Edits to an antibody Fv against an Azospirillum DUF882 protein

The starting design is an antibody Fv with no well-defined position on its target, a DUF882 domain-containing protein from Azospirillum. Every structure and every change in binding here is computed, not measured.

Target: MDQPAAAALTRRGIFGLGAAVAVGVCDSRSAAAWEPAPERTLRIYNCLTGESFDGIYWAEGRPVAEAMARIDWVLRDHRSDDCHRIDLALLNRLSEMQEKLDSQHPFEVLSAFRSQETNRRVKGAATGSLHLQGRAVDLRLQGRRAVDLYRCALSFGDGGAGCYAKRNFVHVDTGPTRRWMGA

Starting design: VH: EVQLVQSGAEVKKPGASVKVSCKASGYTFDTYFMHWVRQAPGQGLEWIGGIIIAIGDTYYRRKFQGRVTMTADTSTSTVYMELSSLRSEDTAVYYCARPDSELPGGWSRLGYWGQGTLVTVSS VL: DVQVTQSPSSLSASVGDRVTITCRSSQSVLTSSGKNRLSWYLHKPGKAPQLLIYDASTRASGVPDRFSGSGSGTDFTLTISSLQPEDFATYYCLQRQAPQGTFGQGTKVEIK

Numbering runs sequentially along each chain and follows no antibody scheme. Binder residues are marked heavy or light, and all others belong to the target. Each mutant is built on, and compared with, the best so far, called the working design.

1. Heavy Ala54 lies in CDR-H2, with no partners we can yet assign. Hypothetically, would heavy A54K make this antibody worse at binding the target or better? Worse, by prediction, so alanine stays. Lysine adds length and positive charge, but the mutant has no settled position either, and contacts cannot explain the loss.

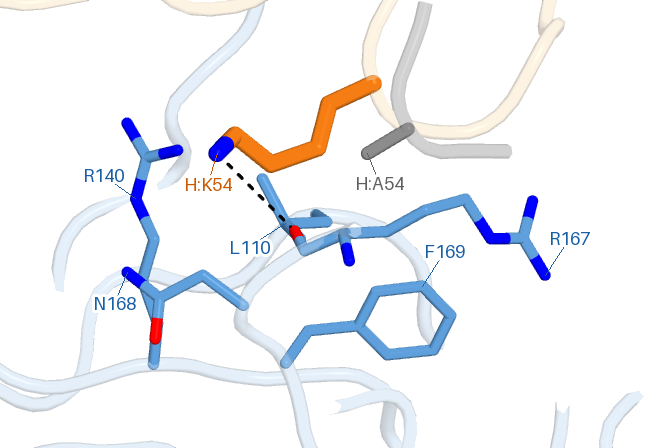
Heavy A54K is shown with the old side chain in gray, the new one in orange, and target Leu110, Arg140, Arg167, Asn168 and Phe169 in blue. These views use one predicted model apiece and draw its polar contacts as dashes; only those that persist from model to model count as bonds in the text.

2. Heavy Phe33 sits in CDR-H1, its partners equally uncertain. Is heavy F33W deleterious to binding? Yes, it is predicted to be, and we keep phenylalanine. Tryptophan is also aromatic, though larger. Without a reliable placement, we cannot tell whether size is the trouble.

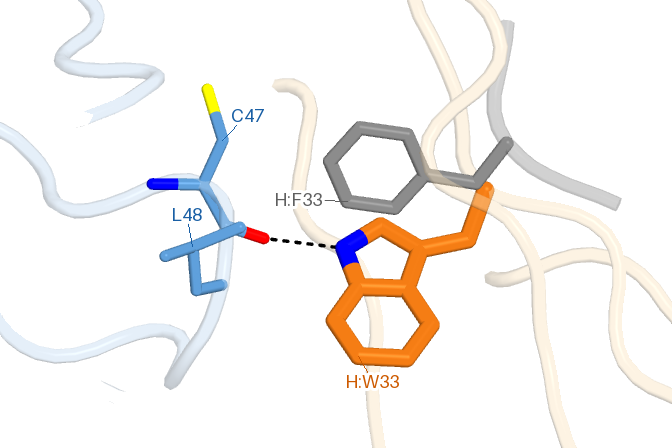
Heavy F33W is shown with target Cys47 and Leu48.

3. Would you expect heavy D57R, which reverses a charge in the still unplaced CDR-H2, to help the binder engage? No, it should hinder engagement, and aspartate remains. A negative charge may be preferred here, though there are no dependable contacts to check that against.

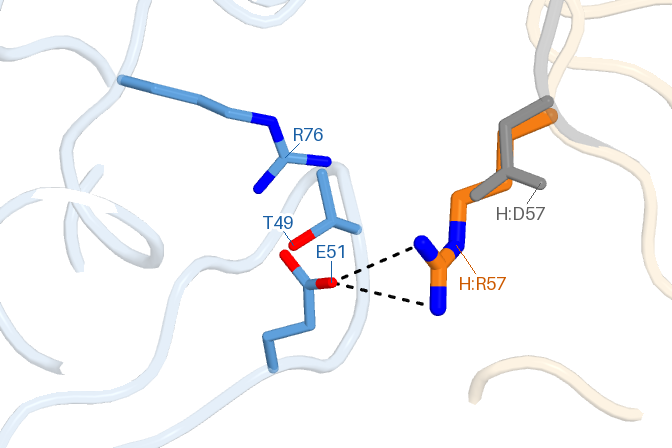
Heavy D57R is shown with target Thr49, Glu51 and Arg76, the old binder laid onto the new pose.

4. Now take three residues without assigned contacts, in CDR-H2, CDR-L1 and CDR-L3. Does heavy I52M with light S33N/A98G sacrifice binding strength? No, predicted strength improves greatly, and this becomes the working design. The antibody now takes a definite position. Heavy Met52 rests against Leu48 and Leu110, light Asn33 grazes Tyr45 and Ser52, and light Gly98 just reaches Leu48 and Thr49. Flexible methionine may fit the leucines better than branched isoleucine, and glycine may ease a close approach, but the edits arrive together and none can claim the credit.

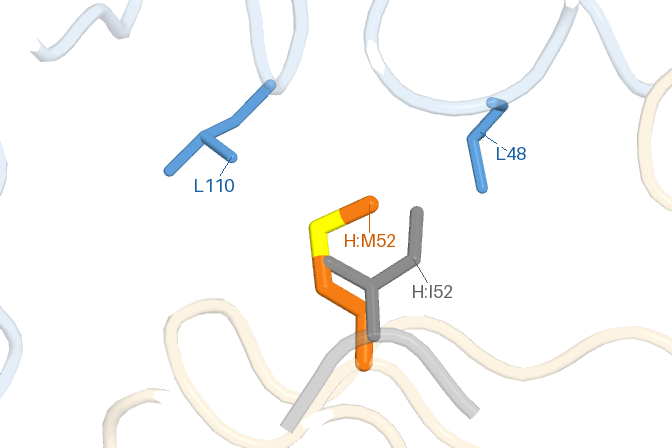
Heavy I52M is shown with target Leu48 and Leu110.

5. Heavy Ile55, in CDR-H2, lies against Leu110 and Phe169, and its backbone hydrogen-bonds to that of Lys123. Would heavy I55W make binding worse or better? Far worse, in the prediction, so isoleucine stays. The antibody loses its defined position. Both side chains are hydrophobic, which suggests that this patch is particular about shape and cannot accommodate a broad indole ring.

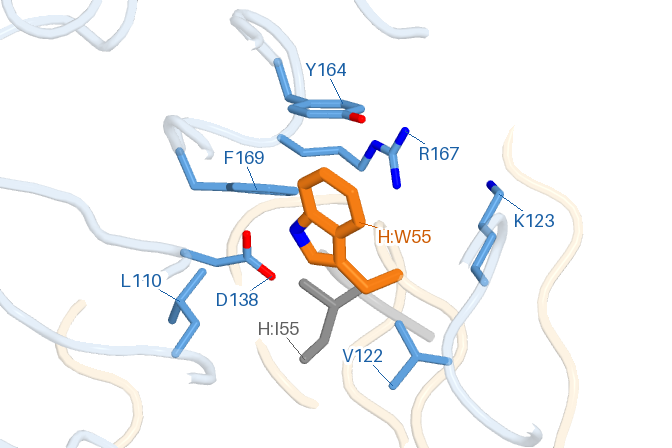
Heavy I55W is laid onto the earlier design's pose, with target Leu110, Val122, Lys123 and Phe169.

6. While heavy Ile55 covers Leu110 and Phe169, heavy Trp107 in CDR-H3 leans on Cys47, and light Ser32 in CDR-L1 hydrogen-bonds to the backbone and side chain of Ser52. Is heavy I55G/W107L with light S32T deleterious? Yes, the predicted harm is large, and we keep none of it. The mutant cannot be placed reliably. Glycine and leucine offer less hydrophobic surface than the residues they replace, and threonine adds a methyl beside a bonding hydroxyl. Any or all could be responsible.

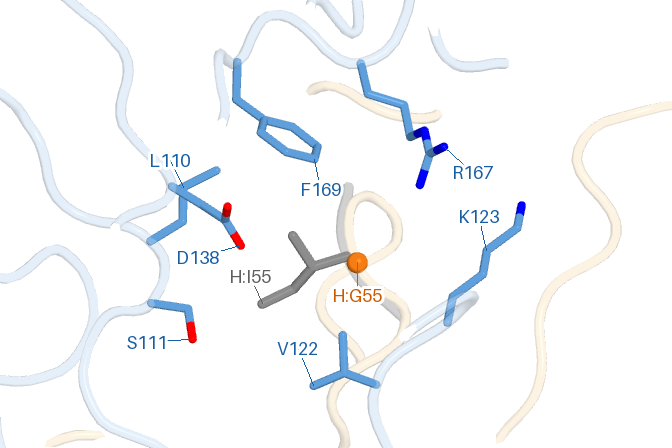
Heavy I55G is laid onto the earlier design's pose, with target Leu110, Ser111, Lys123 and Phe169.

7. Heavy Thr31, in CDR-H1, touches Arg167 and hydrogen-bonds through its backbone to Arg140. Would you expect heavy T31A to help? No, it should hinder engagement, and threonine stays. The backbone bond survives, but the Arg167 contact goes. Heavy Asp30 also loses its packing and salt bridge with Lys166, and heavy Leu103 leaves Gln142. Alanine may be too small to hold this loop against the target's basic residues.

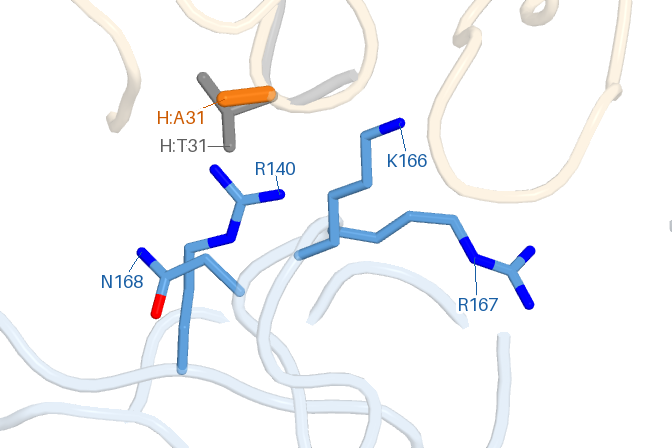
Heavy T31A is shown with target Arg140, Lys166, Arg167 and Asn168.

8. Heavy Ala54 now has identifiable partners: it sits against Phe169, and its backbone hydrogen-bonds to Arg167. Does heavy A54H sacrifice binding strength? Yes, a great deal of predicted strength is lost, along with any settled placement. Where the backbone comes this close to the target, there is probably room for a methyl group but not a ring. We keep alanine.

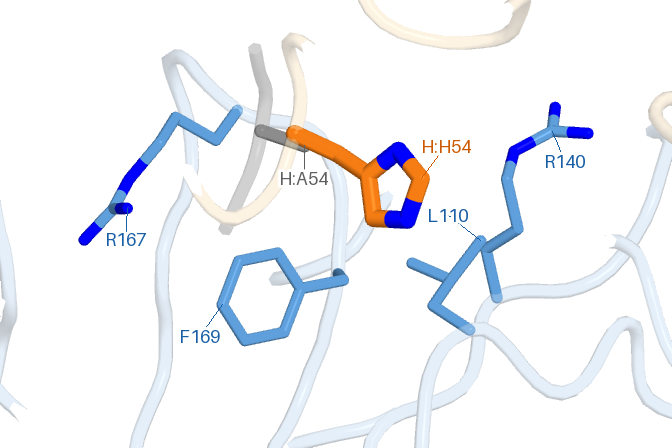
Heavy A54H is shown with target Leu110, Arg140, Arg167 and Phe169.

9. Recall that light Ser32 hydrogen-bonds to Ser52. Hypothetically, would light S32Y make binding worse or better? Worse, as modelled, so serine stays. Tyrosine gives up those bonds and lies against Arg70, Trp73 and Val74. Heavy Leu103 and heavy Trp107 gain contacts, but heavy Asp30 parts from Lys166 and heavy Thr31 from Arg167. The large ring seems to shift the whole antibody, at a cost the new packing does not repay.

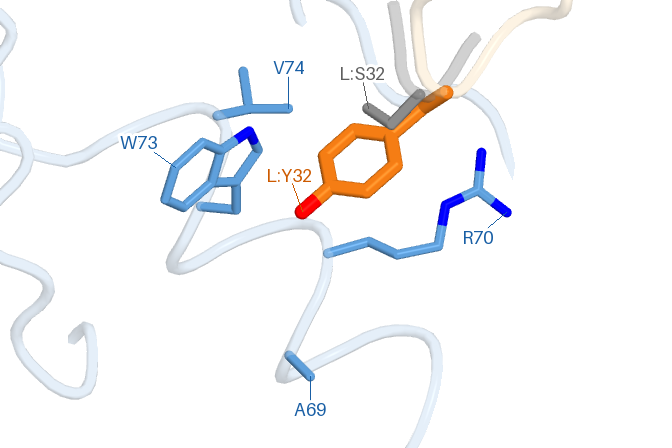
Light S32Y is shown with target Ala69, Arg70, Trp73 and Val74, the old binder laid onto the new pose.

10. Light Arg37, in CDR-L1, hydrogen-bonds to the backbone of Leu48 and Thr49. Is light R37H deleterious to binding? No, it is predicted to be advantageous, and it joins the working design. Histidine drops those bonds and settles against Gly50. A compact ring may suit the exposed backbone at a glycine, and arginine's bonds may not have covered the cost of confining a long, charged side chain.

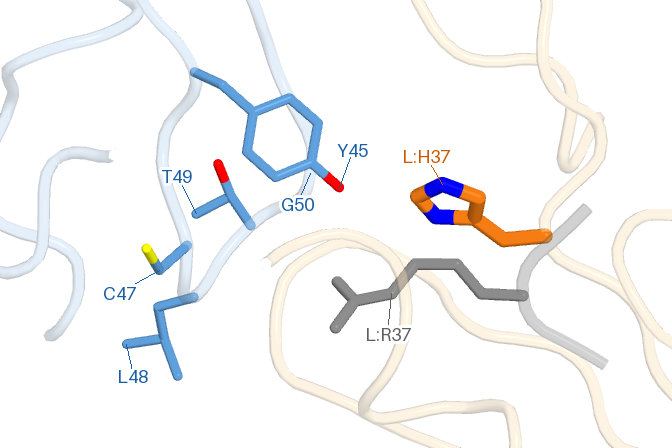
Light R37H is shown with target Tyr45, Cys47, Leu48, Thr49 and Gly50.

11. Heavy Pro104, in CDR-H3, presses on Tyr45, Cys47 and Glu108. Would you expect heavy P104G to help the binder engage? Yes, it should help, and we carry it forward. Glycine only brushes those residues, but its neighbours gain: heavy Glu102 meets Arg140 in a salt bridge, and heavy Leu103 reaches Cys47. Removing proline's ring probably lets the loop take a shape that fits better overall.

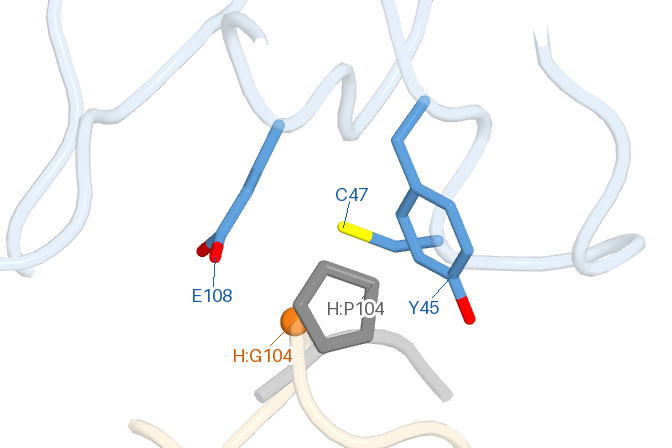
Heavy P104G is shown with target Tyr45, Cys47 and Glu108.

12. Next door, heavy Leu103 now contacts Cys47 and Leu110. Does heavy L103P sacrifice binding strength? Yes, predicted strength falls, and leucine stays. Proline lies against Arg140 instead. Hydrogen bonds appear elsewhere, to Tyr45, Thr49 and Gly50, while heavy Thr58 loses its bond to Arg79 and light Ser32 its bond to the Ser52 side chain. With such mixed changes the cause is uncertain, but proline lacks leucine's nonpolar reach and also constrains the backbone.

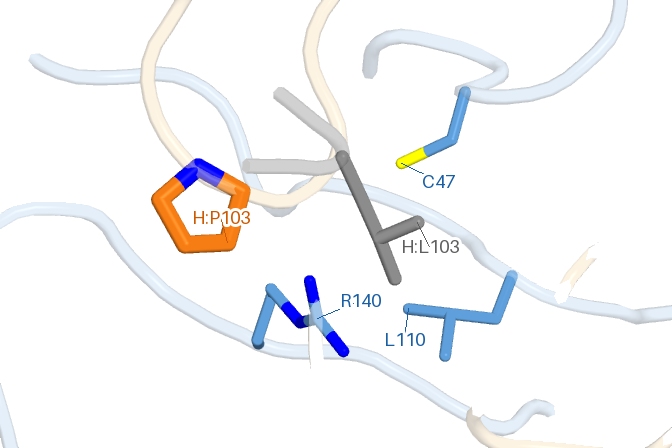
Heavy L103P is shown with target Cys47, Leu110 and Arg140.

13. Heavy Thr31 still rests on Arg167. Would heavy T31D, an acid among the target's basic residues, make binding worse or better? Neither: predicted binding is about the same, and the working design stands. Aspartate forms a salt bridge with Arg140, but heavy Glu102 loses its own bridge to that residue, and the Arg167 contact goes. Arg140 appears simply to change partners, with no net gain.

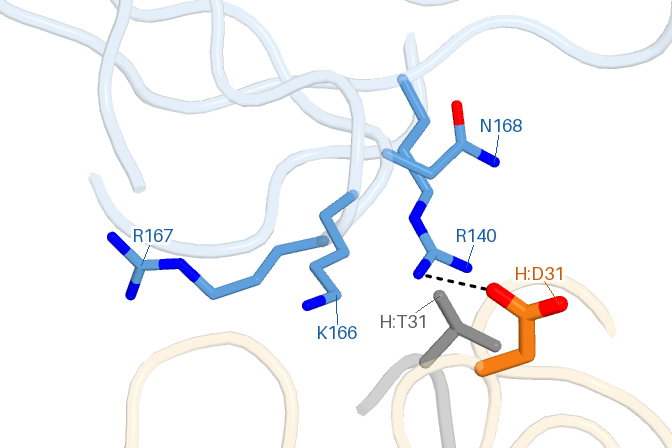
Heavy T31D is shown with target Arg140, Lys166, Arg167 and Asn168.

14. Light Asn33 makes only glancing contact with Tyr45 and Ser52. Is light N33D deleterious? No, it is computed to be advantageous, and it enters the working design. Aspartate sits against Tyr45 and hydrogen-bonds to it. Elsewhere, heavy Ala54 regains contact with Phe169, heavy Leu103 leaves Cys47, and heavy Glu102 trades its salt bridge for hydrogen bonds to Arg140 and Asn168. A likely reason for the gain is that a carboxylate accepts a bond from the tyrosine hydroxyl more strongly than an amide of similar size.

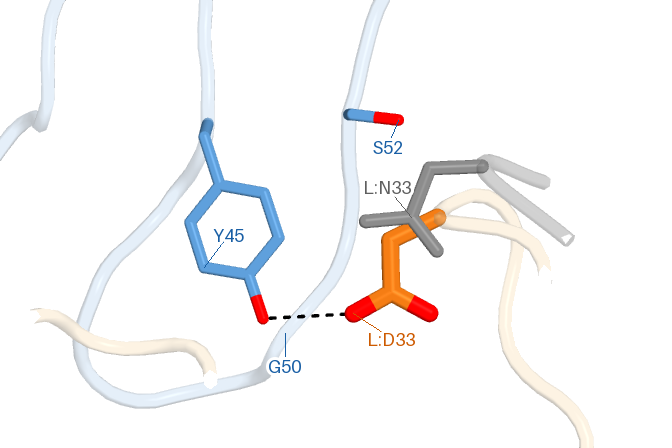
Light N33D is shown with target Tyr45, Gly50 and Ser52.

15. Heavy Asp57 hydrogen-bonds to His78, touches Val122 and forms a salt bridge with Arg79. Heavy Ile55 holds Leu110, Phe169 and the Lys123 backbone, while heavy Leu103 now lies along Glu108 and Gln142. Would you expect heavy I55M/D57S/L103N to help? No, it should hinder engagement severely, and we set it aside. Methionine keeps the hydrophobic contacts but not the backbone bond, serine only skims Leu48 and His78, and asparagine retains just Glu108. The light chain also loses bonds to Tyr45 and Gly50. The missing salt bridge is a plausible contributor, but we cannot divide the blame among the edits.

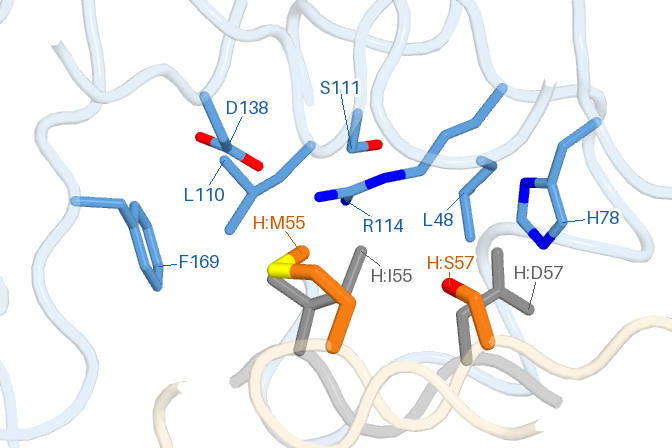
Heavy I55M/D57S is shown with target Leu48, His78, Leu110 and Phe169.

16. Return to heavy Ala54, lying against Phe169 with its backbone bonded to Arg167. In the present working design, does heavy A54K sacrifice binding strength? Yes, predicted strength drops sharply, and alanine stays. The antibody again has no definite position. Lysine's charge may be unwelcome beside Arg167, but histidine fares badly too, so crowding is the simpler explanation.

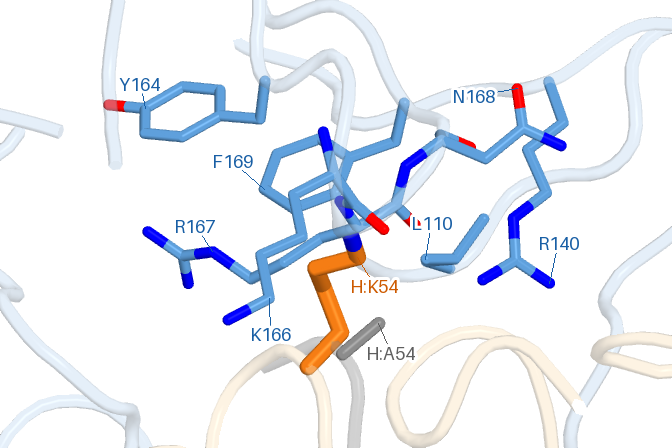
Heavy A54K is laid onto the earlier design's pose, with target Leu110, Arg140, Arg167 and Phe169.

17. Heavy Leu103 still lies along Glu108 and Gln142. Hypothetically, would heavy L103E make binding worse or better? Worse, by prediction, so we keep leucine. Glutamate touches Gln142 and hydrogen-bonds to it, but leaves Glu108. Heavy Glu102 loses its bond to Asn168, and heavy Gly105 its backbone bond to Tyr45. Repulsion from Glu108 may contribute, and the variants here together suggest a preference for a sizeable nonpolar side chain.

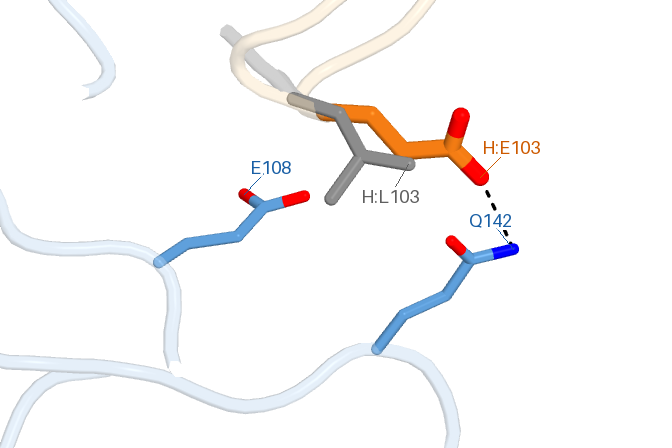
Heavy L103E is shown with target Glu108 and Gln142.

The best design overall is mutant 14, predicted to bind far better than the start and to take a well-defined position on the target. Relative to the start, it carries heavy I52M/P104G and light S33D/R37H/A98G.

Final design: VH: EVQLVQSGAEVKKPGASVKVSCKASGYTFDTYFMHWVRQAPGQGLEWIGGIMIAIGDTYYRRKFQGRVTMTADTSTSTVYMELSSLRSEDTAVYYCARPDSELGGGWSRLGYWGQGTLVTVSS VL: DVQVTQSPSSLSASVGDRVTITCRSSQSVLTSDGKNHLSWYLHKPGKAPQLLIYDASTRASGVPDRFSGSGSGTDFTLTISSLQPEDFATYYCLQRQGPQGTFGQGTKVEIK

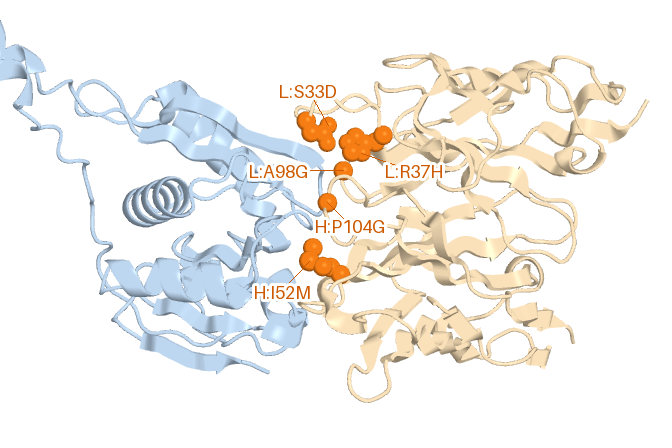
The whole final complex is shown with the target in pale blue, the binder in pale orange, and the side chains that differ from the start as orange spheres.

So what does this target want from a binder? The predictions favor closely fitted hydrophobic residues over Leu48, Leu110 and Phe169: heavy Met52, a small heavy Ala54 and an aliphatic heavy Ile55, with heavy Phe33 alongside at Cys47 and Leu48. Around that patch, they favor an acid at heavy 57, facing His78 and Arg79, and threonine or aspartate at heavy 31, near Arg140 and Arg167. In CDR-H3 they favor nonpolar heavy Leu103 followed by flexible heavy Gly104. Along the target's stretch from Tyr45 to Ser52, they favor compact polar side chains: light Ser32 and light Asp33 for hydrogen bonds, and light His37 against Gly50.

They disfavor added bulk at heavy 33, 54 and 55 or light 32, a positive charge at heavy 57, alanine at heavy 31, proline at heavy 103 or 104, and glutamate at heavy 103. Throughout, a new contact is best judged by what happens to the rest of the predicted interface when it forms.